User: The target is Proteasome activator complex subunit 4 C-terminal domain-containing protein, from Rhabditida.

Target sequence: MILQILQSPCWWKSKVTMLWLMKVLVFSNLYVFATVREEIGQLLMGSLSECQLEIRQTAADTLSGLIQSSFFTVTPELLDAFNDRANSTDPIVRHGGVLSLSAIVLASPYSVPSYLPDVLMRLCRFASEKQPIRDTVKRTLSEFKRTHQDSWREHESQFNEDQLCVLRDLFVSPNYYV

Starting binder sequence: QRRLSRREKRRILRALRRARRRAARRLDDDDDDDDDDDDDGDGSISSSSLRIYSRYVSILIRLLELSL

Backbone model:
């Protein structure tokens, strides 16, 4: 089972399992693991640049969970770093950057922290990119809609009119769901 | 979210220490080989991939040691 996967030579499955274990351990005591926060962050950034899609996706899920638990704080410096990666000429690094922006959005289901409108606008700029980026953006915006729809009247006050226009265009586009 | 017992943590730690030893031996045996990179396929991994794998193992060992 978990121990067998860790002993297996199938290293990408082992990496996915190790990312999951890391999340479980950190959630068990967020205070103790603050001393290694930087090392965990560096591992996640490296994992977001892995050639294996499953590793990048698992790293993004882990990052999202750690943002949601406040283990990582969303700072302007972090957003700039993620945006720089999302604009990389390397398609793997570029997908990792888009996944990182997605992780921030998915970390706030049912709330709109002050940075979230800007992150959504950055993410929308990649909606017409090649796969797998296009799918990542589509899934993220669909999940945002699902988790914010019921209280949208309250949430929309956090957005300016230009931002609302962008979101409406993406949600009602004829090609958005077909 | 499931908590890991102290006994489970120790079993995982032992498995990770074994994995670290195996990875270190393979890296030592392959020092003169260029990375065969992404052609390894079939359960083999290149030297660069093995170094990344060892990084994961080392960080997890450190987390478990802090947890115990």
């Amino acid at each position: 089972m978990i121990l067998q996967i860790l002993q297996s030579p199938c290293w990408w499955k082992s990496k996915v399992t190790m990312l999951w274990l890391m999340k479980v351990l950190v959630f068990s005591n967020l205070y103790v693991f603050a001393t290694v926060r930087e090392e965990i962050g560096q591992l996640l950034m490296g994992s977001l640049s892995e050639c294996q899609l499953e590793i990048r996706q698992t790293a993004a899920d882990t990052l999202s969970g750690l943002i949601q638990s406040s283990f990582f704080t969303v700072t302007p410096e972090l957003l700039d770093a993620f945006n720089d990666r999302a604009n990389s000429t390397d398609p793997i690094v570029r997908h990792g950057g888009v996944l990182s922006l997605s992780a921030i959005v998915l970390a706030s289901p049912y709330s709109v922290p002050s940075y979230l409108p800007d992150v959504l606008m950055r993410l929308c700029r990649f909606a017409s990119e090649k796969q797998p980026i296009r799918d990542t953006v589509k899934r993220t915006l669909s999940e945002f809609k699902r988790t914010h729809q019921d209280s949208w009247r309250e949430h929309e006050s956090q957005f300016n009119e230009d931002q609302l226009c962008v979101l409406r265009d993406l949600f009602v586009s004829p090609n958005y769901y077909v | 979210q499931r908590r890991l017992s102290r006994r489970e943590k120790r079993r995982i730690l032992r498995a990770l220490r074994r994995a670290r030893r195996r990875a270190a031996r393979r890296l030592d045996d392959d020092d003169d080989d260029d990375d065969d990179d992404d052609d390894d396929g079939d359960g083999s991994i290149s030297s660069s991939s093995l170094r990344i794998y060892s990084r994961y193992v080392s960080i997890l060992i450190r987390l478990l040691e802090l947890s115990l």

Advisor: All structures and binding effects here are computed predictions, not experimental measurements.

User: Could Leu16→Trp together with Arg62→Gln cost the binder some of its grip on the target?

Advisor: Yes, the predicted grip loosens greatly. Leu16, in the binder's first helix, originally rests against target Leu6, while Arg62, in its third helix, forms a salt bridge with target Glu39. The variant has no reliable bound arrangement. Tryptophan may crowd the interface, and neutral glutamine cannot keep a charge pair, but their effects cannot be separated. Neither mutation is kept.

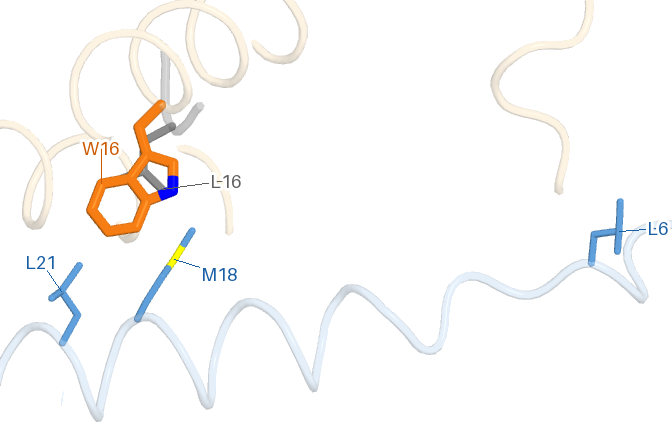
Leu16→Trp near target Leu6, Met18 and Leu21, with the old side chain gray, the new one orange and target residues blue. Each close-up shows one of several predicted models, with close polar atoms joined by dashes; the text counts only contacts that most of the models share.

User: Pick the right word for the Lys9→Ser variant's binding: stronger or weaker?

Advisor: Neither; it is predicted to be about equal. Lys9, in the first helix, only grazes target Leu25, and the shorter serine has no lasting contact. Binder Leu4 also loses target Val24, and binder Ile12 loses target Leu21, apparently at little cost. Lysine stays.

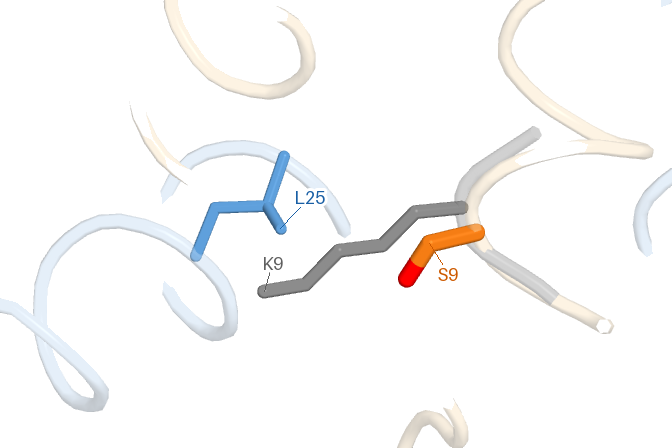
Lys9→Ser beside target Leu25.

User: Is Arg3→His likely to hurt the interaction with the target?

Advisor: No, the predicted interaction stays about the same. Arg3, in the binder's opening loop, brushes target Ser28, whereas histidine finds no consistent partner. The hydrogen bond from binder Tyr53 to the backbone of target Leu6 also disappears, suggesting that neither contact is essential. The mutation is dropped.

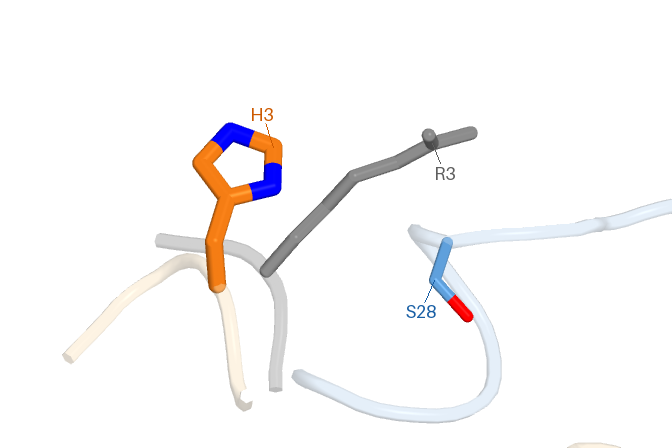
Arg3→His beside target Ser28.

User: Could Tyr53→Arg loosen the binder's hold?

Advisor: No, the modelled hold stays much as before. Tyr53, in the third helix, lies against target Trp11 and Met18 and hydrogen-bonds to the backbone of target Leu6. Arginine, also a hydrogen-bond donor, keeps that bond but gives up the ring's packing. Binder Leu16 and Val57 lose target Leu6 and Met18, respectively. The contacts do not explain why these losses cost so little. Tyrosine remains.

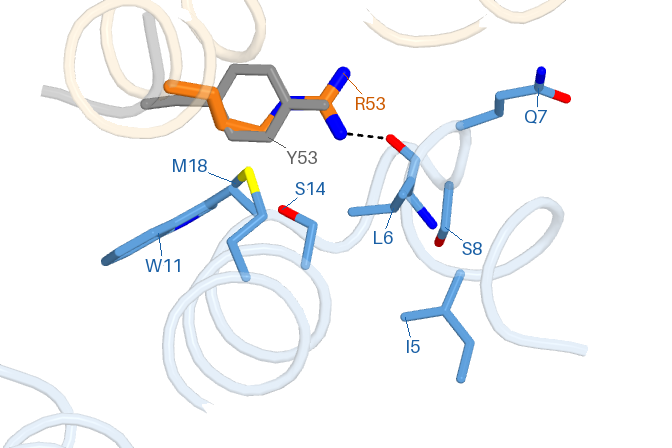
Tyr53→Arg with target residues including Leu6, Trp11 and Met18.

User: Is binding stronger or weaker with Leu66→Tyr?

Advisor: Neither; the prediction is about equal. Near the end of the third helix, Leu66 meets target Phe33 and Val36, while tyrosine meets Val32 and Phe33. Binder Arg55 and Tyr56 make new contacts with target Leu43, and binder Ile59 reaches target Val36. However, binder Tyr53 loses its backbone hydrogen bond and binder Leu63 leaves target Met22. Gains and losses may cancel, and the starting sequence is still the best design so far.

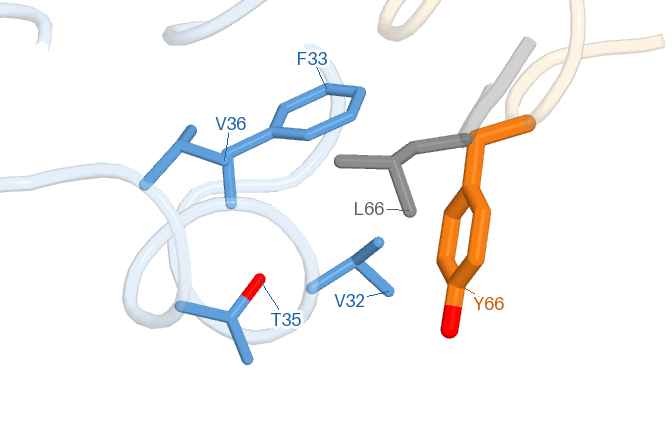
Tyrosine replacing Leu66 among target Val32, Phe33, Thr35 and Val36.

User: Could you tell me whether Ile52→Leu is likely to hurt the interaction?

Advisor: No, it is expected to stay about the same. Ile52, in the third helix, skims target Lys15 and Glu50. Leucine settles more fully against Glu50, but a hydrocarbon side chain cannot pair with that charge, which may be why little comes of it. Isoleucine stays.

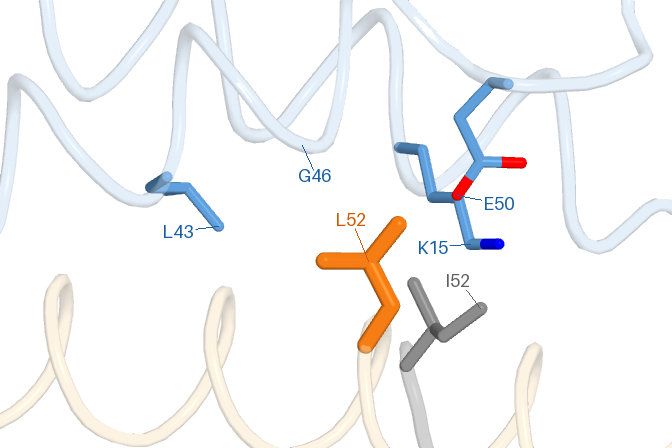
Ile52→Leu near target Lys15, Leu43, Gly46 and Glu50.

User: Could Leu66→Ile cost the binder some grip?

Advisor: No, the predicted grip tightens. Both side chains touch target Phe33 and Val36, so the contact partners alone do not explain the gain. Isoleucine is the same size as leucine but branches closer to the backbone, a shape that may fit this nonpolar patch more snugly. This becomes the best design so far.

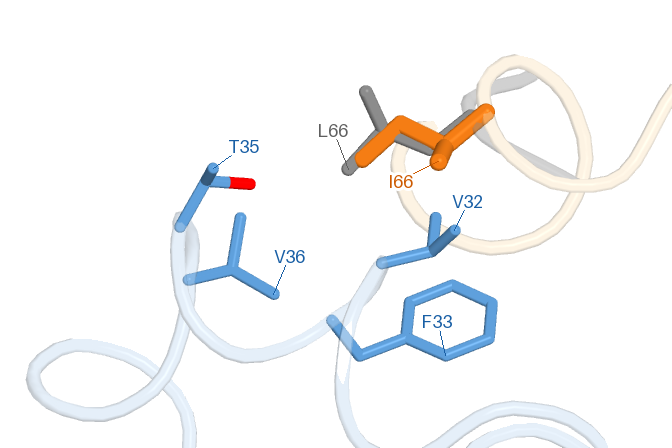
Leu66→Ile among target Val32, Phe33, Thr35 and Val36.

User: Which word suits binding with both Leu64→Tyr and Ile66→Gln: stronger or weaker?

Advisor: Weaker, and by a large predicted margin. Before this step, binder Leu64 sits against target Leu25, and binder Ile66 against target Phe33 and Val36. Afterward, no dependable placement on the target emerges. Both mutations bring polar groups to greasy surfaces, and tyrosine adds bulk, so either or both could be responsible. Both are discarded.

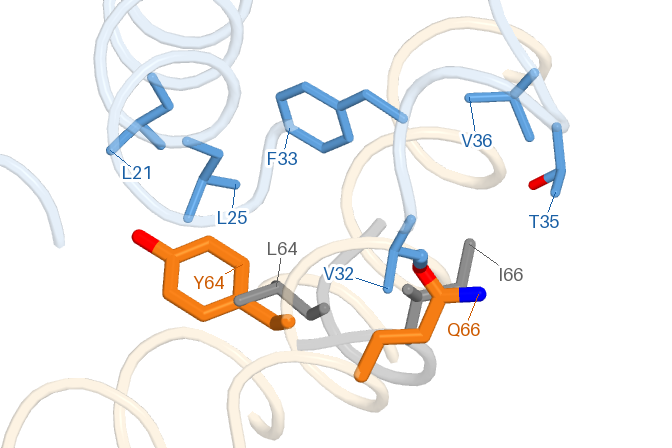
Ile66→Gln and Leu64→Tyr with target residues including Leu25, Phe33 and Val36.

User: Is Leu64→Val likely to harm the interaction?

Advisor: No, the computed interaction is about the same. The shorter valine hardly reaches target Leu25, which leucine contacts well from the third helix. Meanwhile, binder Leu4, Leu63 and Ser67 pick up target Leu25, Ile40 and Phe33, respectively, perhaps compensating. Leucine is retained.

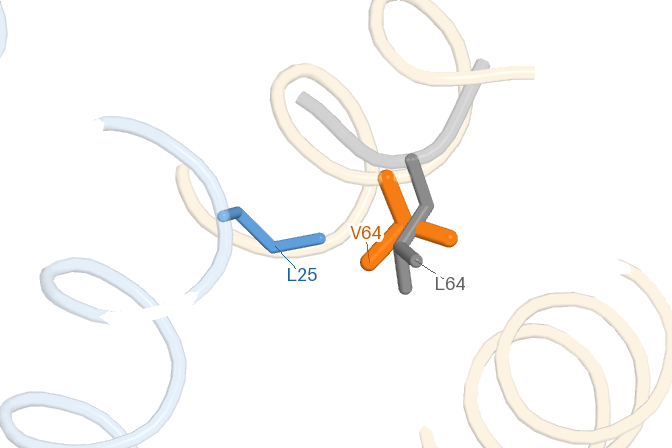
Leu64→Val beside target Leu25.

User: Could Arg11→Tyr weaken the binder's grip?

Advisor: No, the predicted grip stays about as it is. Arg11, in the first helix, leans on target Leu3, and tyrosine does likewise, with binder Ala15 also moving against Leu3. Arginine's carbon chain and tyrosine's ring seem to offer comparable nonpolar surface. The mutation is not carried forward.

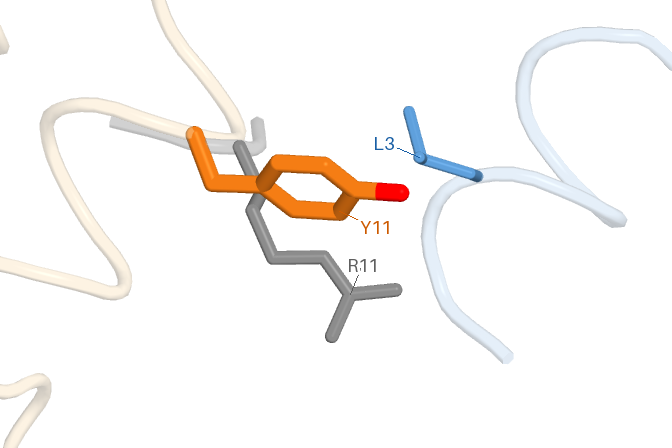
Arg11→Tyr beside target Leu3.

User: Pick a word for the Asp38→Glu variant's binding: stronger or weaker?

Advisor: Neither; it is modelled as about equal. This position lies in the binder's acidic second helix, and neither side chain keeps in touch with the target. Lengthening it without changing its charge presumably offers the interface nothing. Aspartate stays.

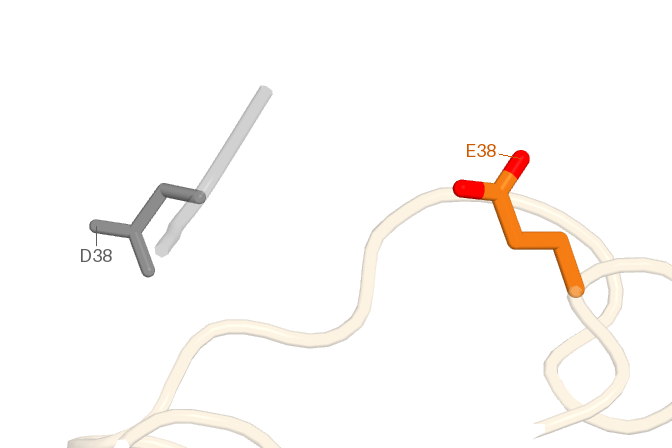
Asp38→Glu, with the old binder laid onto the new pose and no target residue close enough to draw.

User: Could you let me know whether Asp42→Glu is likely to hurt?

Advisor: No, predicted binding hardly changes. Asp42, in the loop between the second and third helices, has no regular target partner. Glutamate makes only a glancing contact with target Pro9, which offers no positive charge to pair with. The best design so far is unchanged.

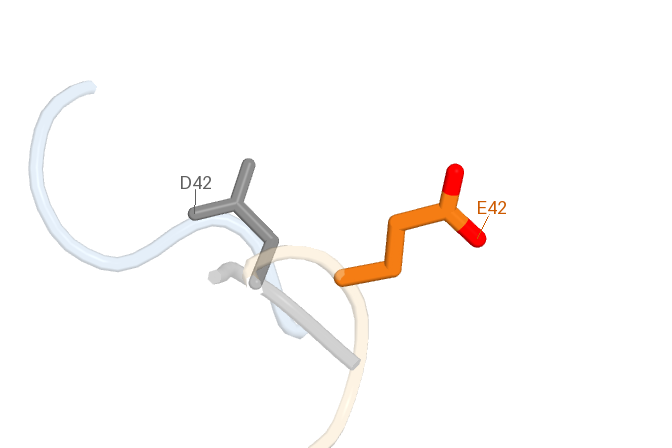
Asp42→Glu, with the old binder overlaid on the new pose and no target residue near enough to show.

User: Could Leu60→Met cost the binder some of its hold?

Advisor: No, the predicted hold tightens. From the middle of the third helix, both residues nestle against target Met18, Leu21 and Met22. Methionine is unbranched and more flexible, so it may mould better to this hydrophobic surface. The helix also makes additional contacts: binder Leu50 and Tyr53 come against target Trp11, and binder Tyr56 hydrogen-bonds to target Glu50. Met60 joins Ile66 in the best design so far.

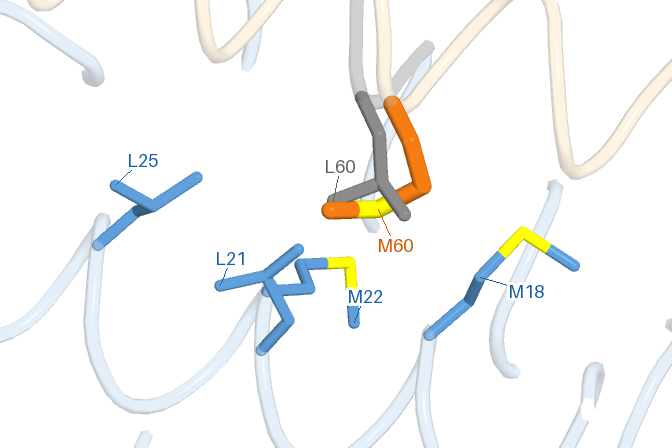
Leu60→Met among target Met18, Leu21, Met22 and Leu25.

User: With Ala15→Val and Ile59→Leu together, is binding stronger or weaker?

Advisor: Stronger, according to the prediction. In the first helix, Ala15 only just reaches target Leu3, while the larger valine contacts Leu3, Leu6 and Gln7. In the third helix, Ile59 touches target Leu43, while leucine spreads across Glu39, Ile40 and Leu43. Each plausibly fills unused space with nonpolar surface, but this step cannot assign the gain to either alone. Both are carried forward.

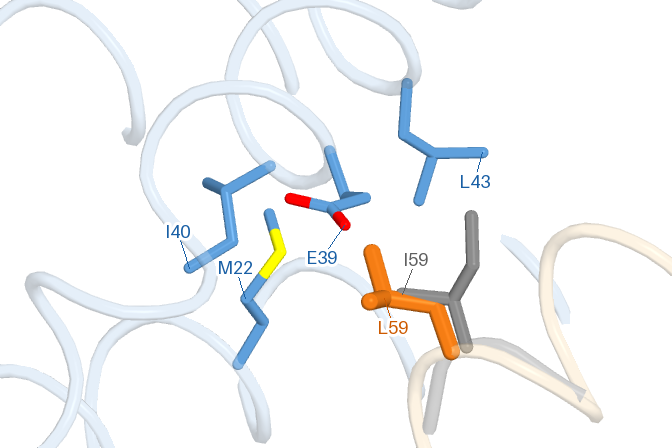
Ile59→Leu among target Met22, Glu39, Ile40 and Leu43.

User: Are Arg62→Gln and Leu63→Glu together likely to hurt the interaction?

Advisor: Yes, they are predicted to hurt it badly. In the best design so far, Arg62 lies along target Val36 and forms a salt bridge with target Glu39, while Leu63 tucks against target Met22, Phe33 and Ile40. The variant yields no trustworthy complex. Glutamate would put a negative charge into a hydrophobic patch just as the neighboring positive charge is removed. Arg62→Gln has now featured in two large setbacks, but never alone, so its share is uncertain. Neither mutation is kept.

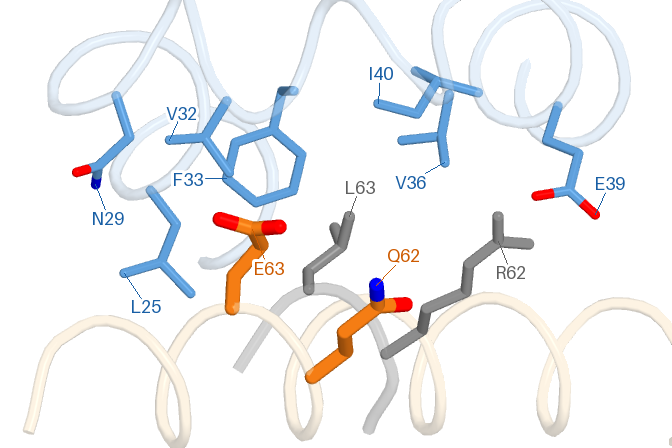
Leu63→Glu and Arg62→Gln with target residues including Phe33, Val36, Glu39 and Ile40.

User: Could Ile45→Met loosen the grip?

Advisor: No, the modelled grip stays much the same. In the loop before the third helix, isoleucine and methionine both rest on target Trp11. Its broad ring seems to accept either hydrophobic shape. Isoleucine remains.

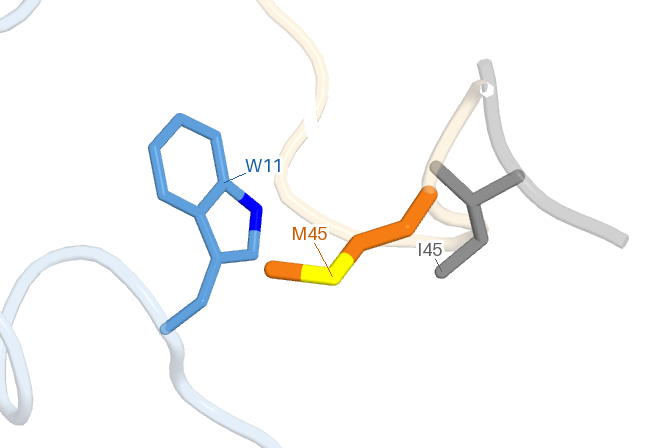
Ile45→Met beside target Trp11.

User: Stronger or weaker: which describes binding with Ile66→Phe?

Advisor: Much weaker, in the prediction. Phenylalanine keeps isoleucine's contacts with target Phe33 and Val36 and adds Val32. Elsewhere, though, binder Lys9 loses target Leu25, binder Leu63 loses target Ile40, and binder Tyr56 loses its hydrogen bond to target Glu50. The ring may shift how the binder sits. Size alone is an incomplete explanation, since tyrosine roughly matches leucine here in the starting design; the surrounding mutations may matter too. Ile66 stays.

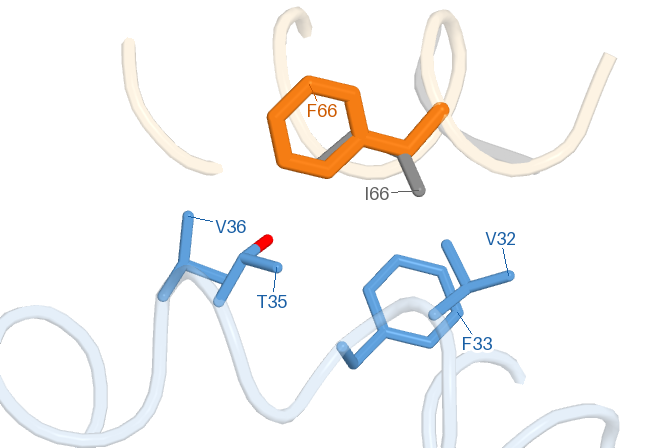
Ile66→Phe among target Val32, Phe33, Thr35 and Val36.

User: Which design is best overall, and what does this target want from a binder?

Advisor: The best combines Ala15→Val, Ile59→Leu, Leu60→Met and Leu66→Ile. It is predicted to bind far better than the start, with a confidently modelled interface.

Final binder sequence: QRRLSRREKRRILRVLRRARRRAARRLDDDDDDDDDDDDDGDGSISSSSLRIYSRYVSLMIRLLEISL

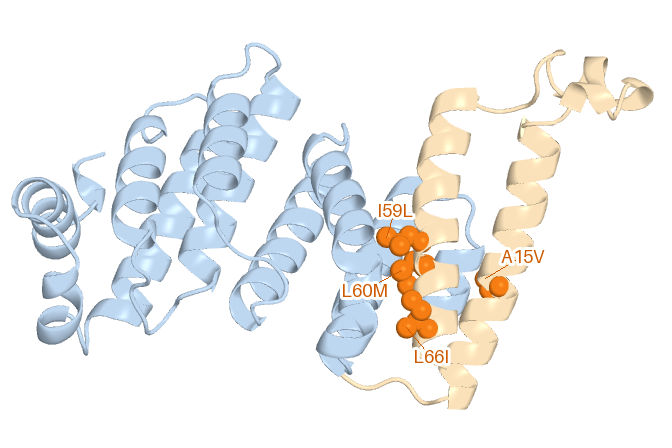
The whole final complex, with the target pale blue, the binder pale orange and side chains that differ from the start as orange spheres.

The predictions favor a largely hydrophobic face on the binder's third helix, refined by modest changes of shape. Position 60 prefers flexible methionine against target Met18, Leu21 and Met22, and position 66 prefers compact isoleucine against target Phe33 and Val36. Leu59 beside target Ile40 and Leu43 is favored as a pair with Val15, which helps the first helix cover target Leu3 and Leu6.

The favored design also keeps binder Leu63 against target Met22, Phe33 and Ile40, and binder Arg62 paired with target Glu39. Binder Tyr56 lies across target Lys15, Met18, Leu19 and Leu43 and hydrogen-bonds to Ser47 and Glu50, though it is never varied. The substitutions tried singly at binder positions 3, 9, 11, 38, 42, 45, 52, 53 and 64 make little predicted difference.

The predictions argue against phenylalanine at 66 in the final design. They also disfavor Trp16 with Gln62, Tyr64 with Gln66, and Gln62 with Glu63, combinations that bring bulk or polarity to the target's hydrophobic surface and, with Gln62, give up the salt bridge as well.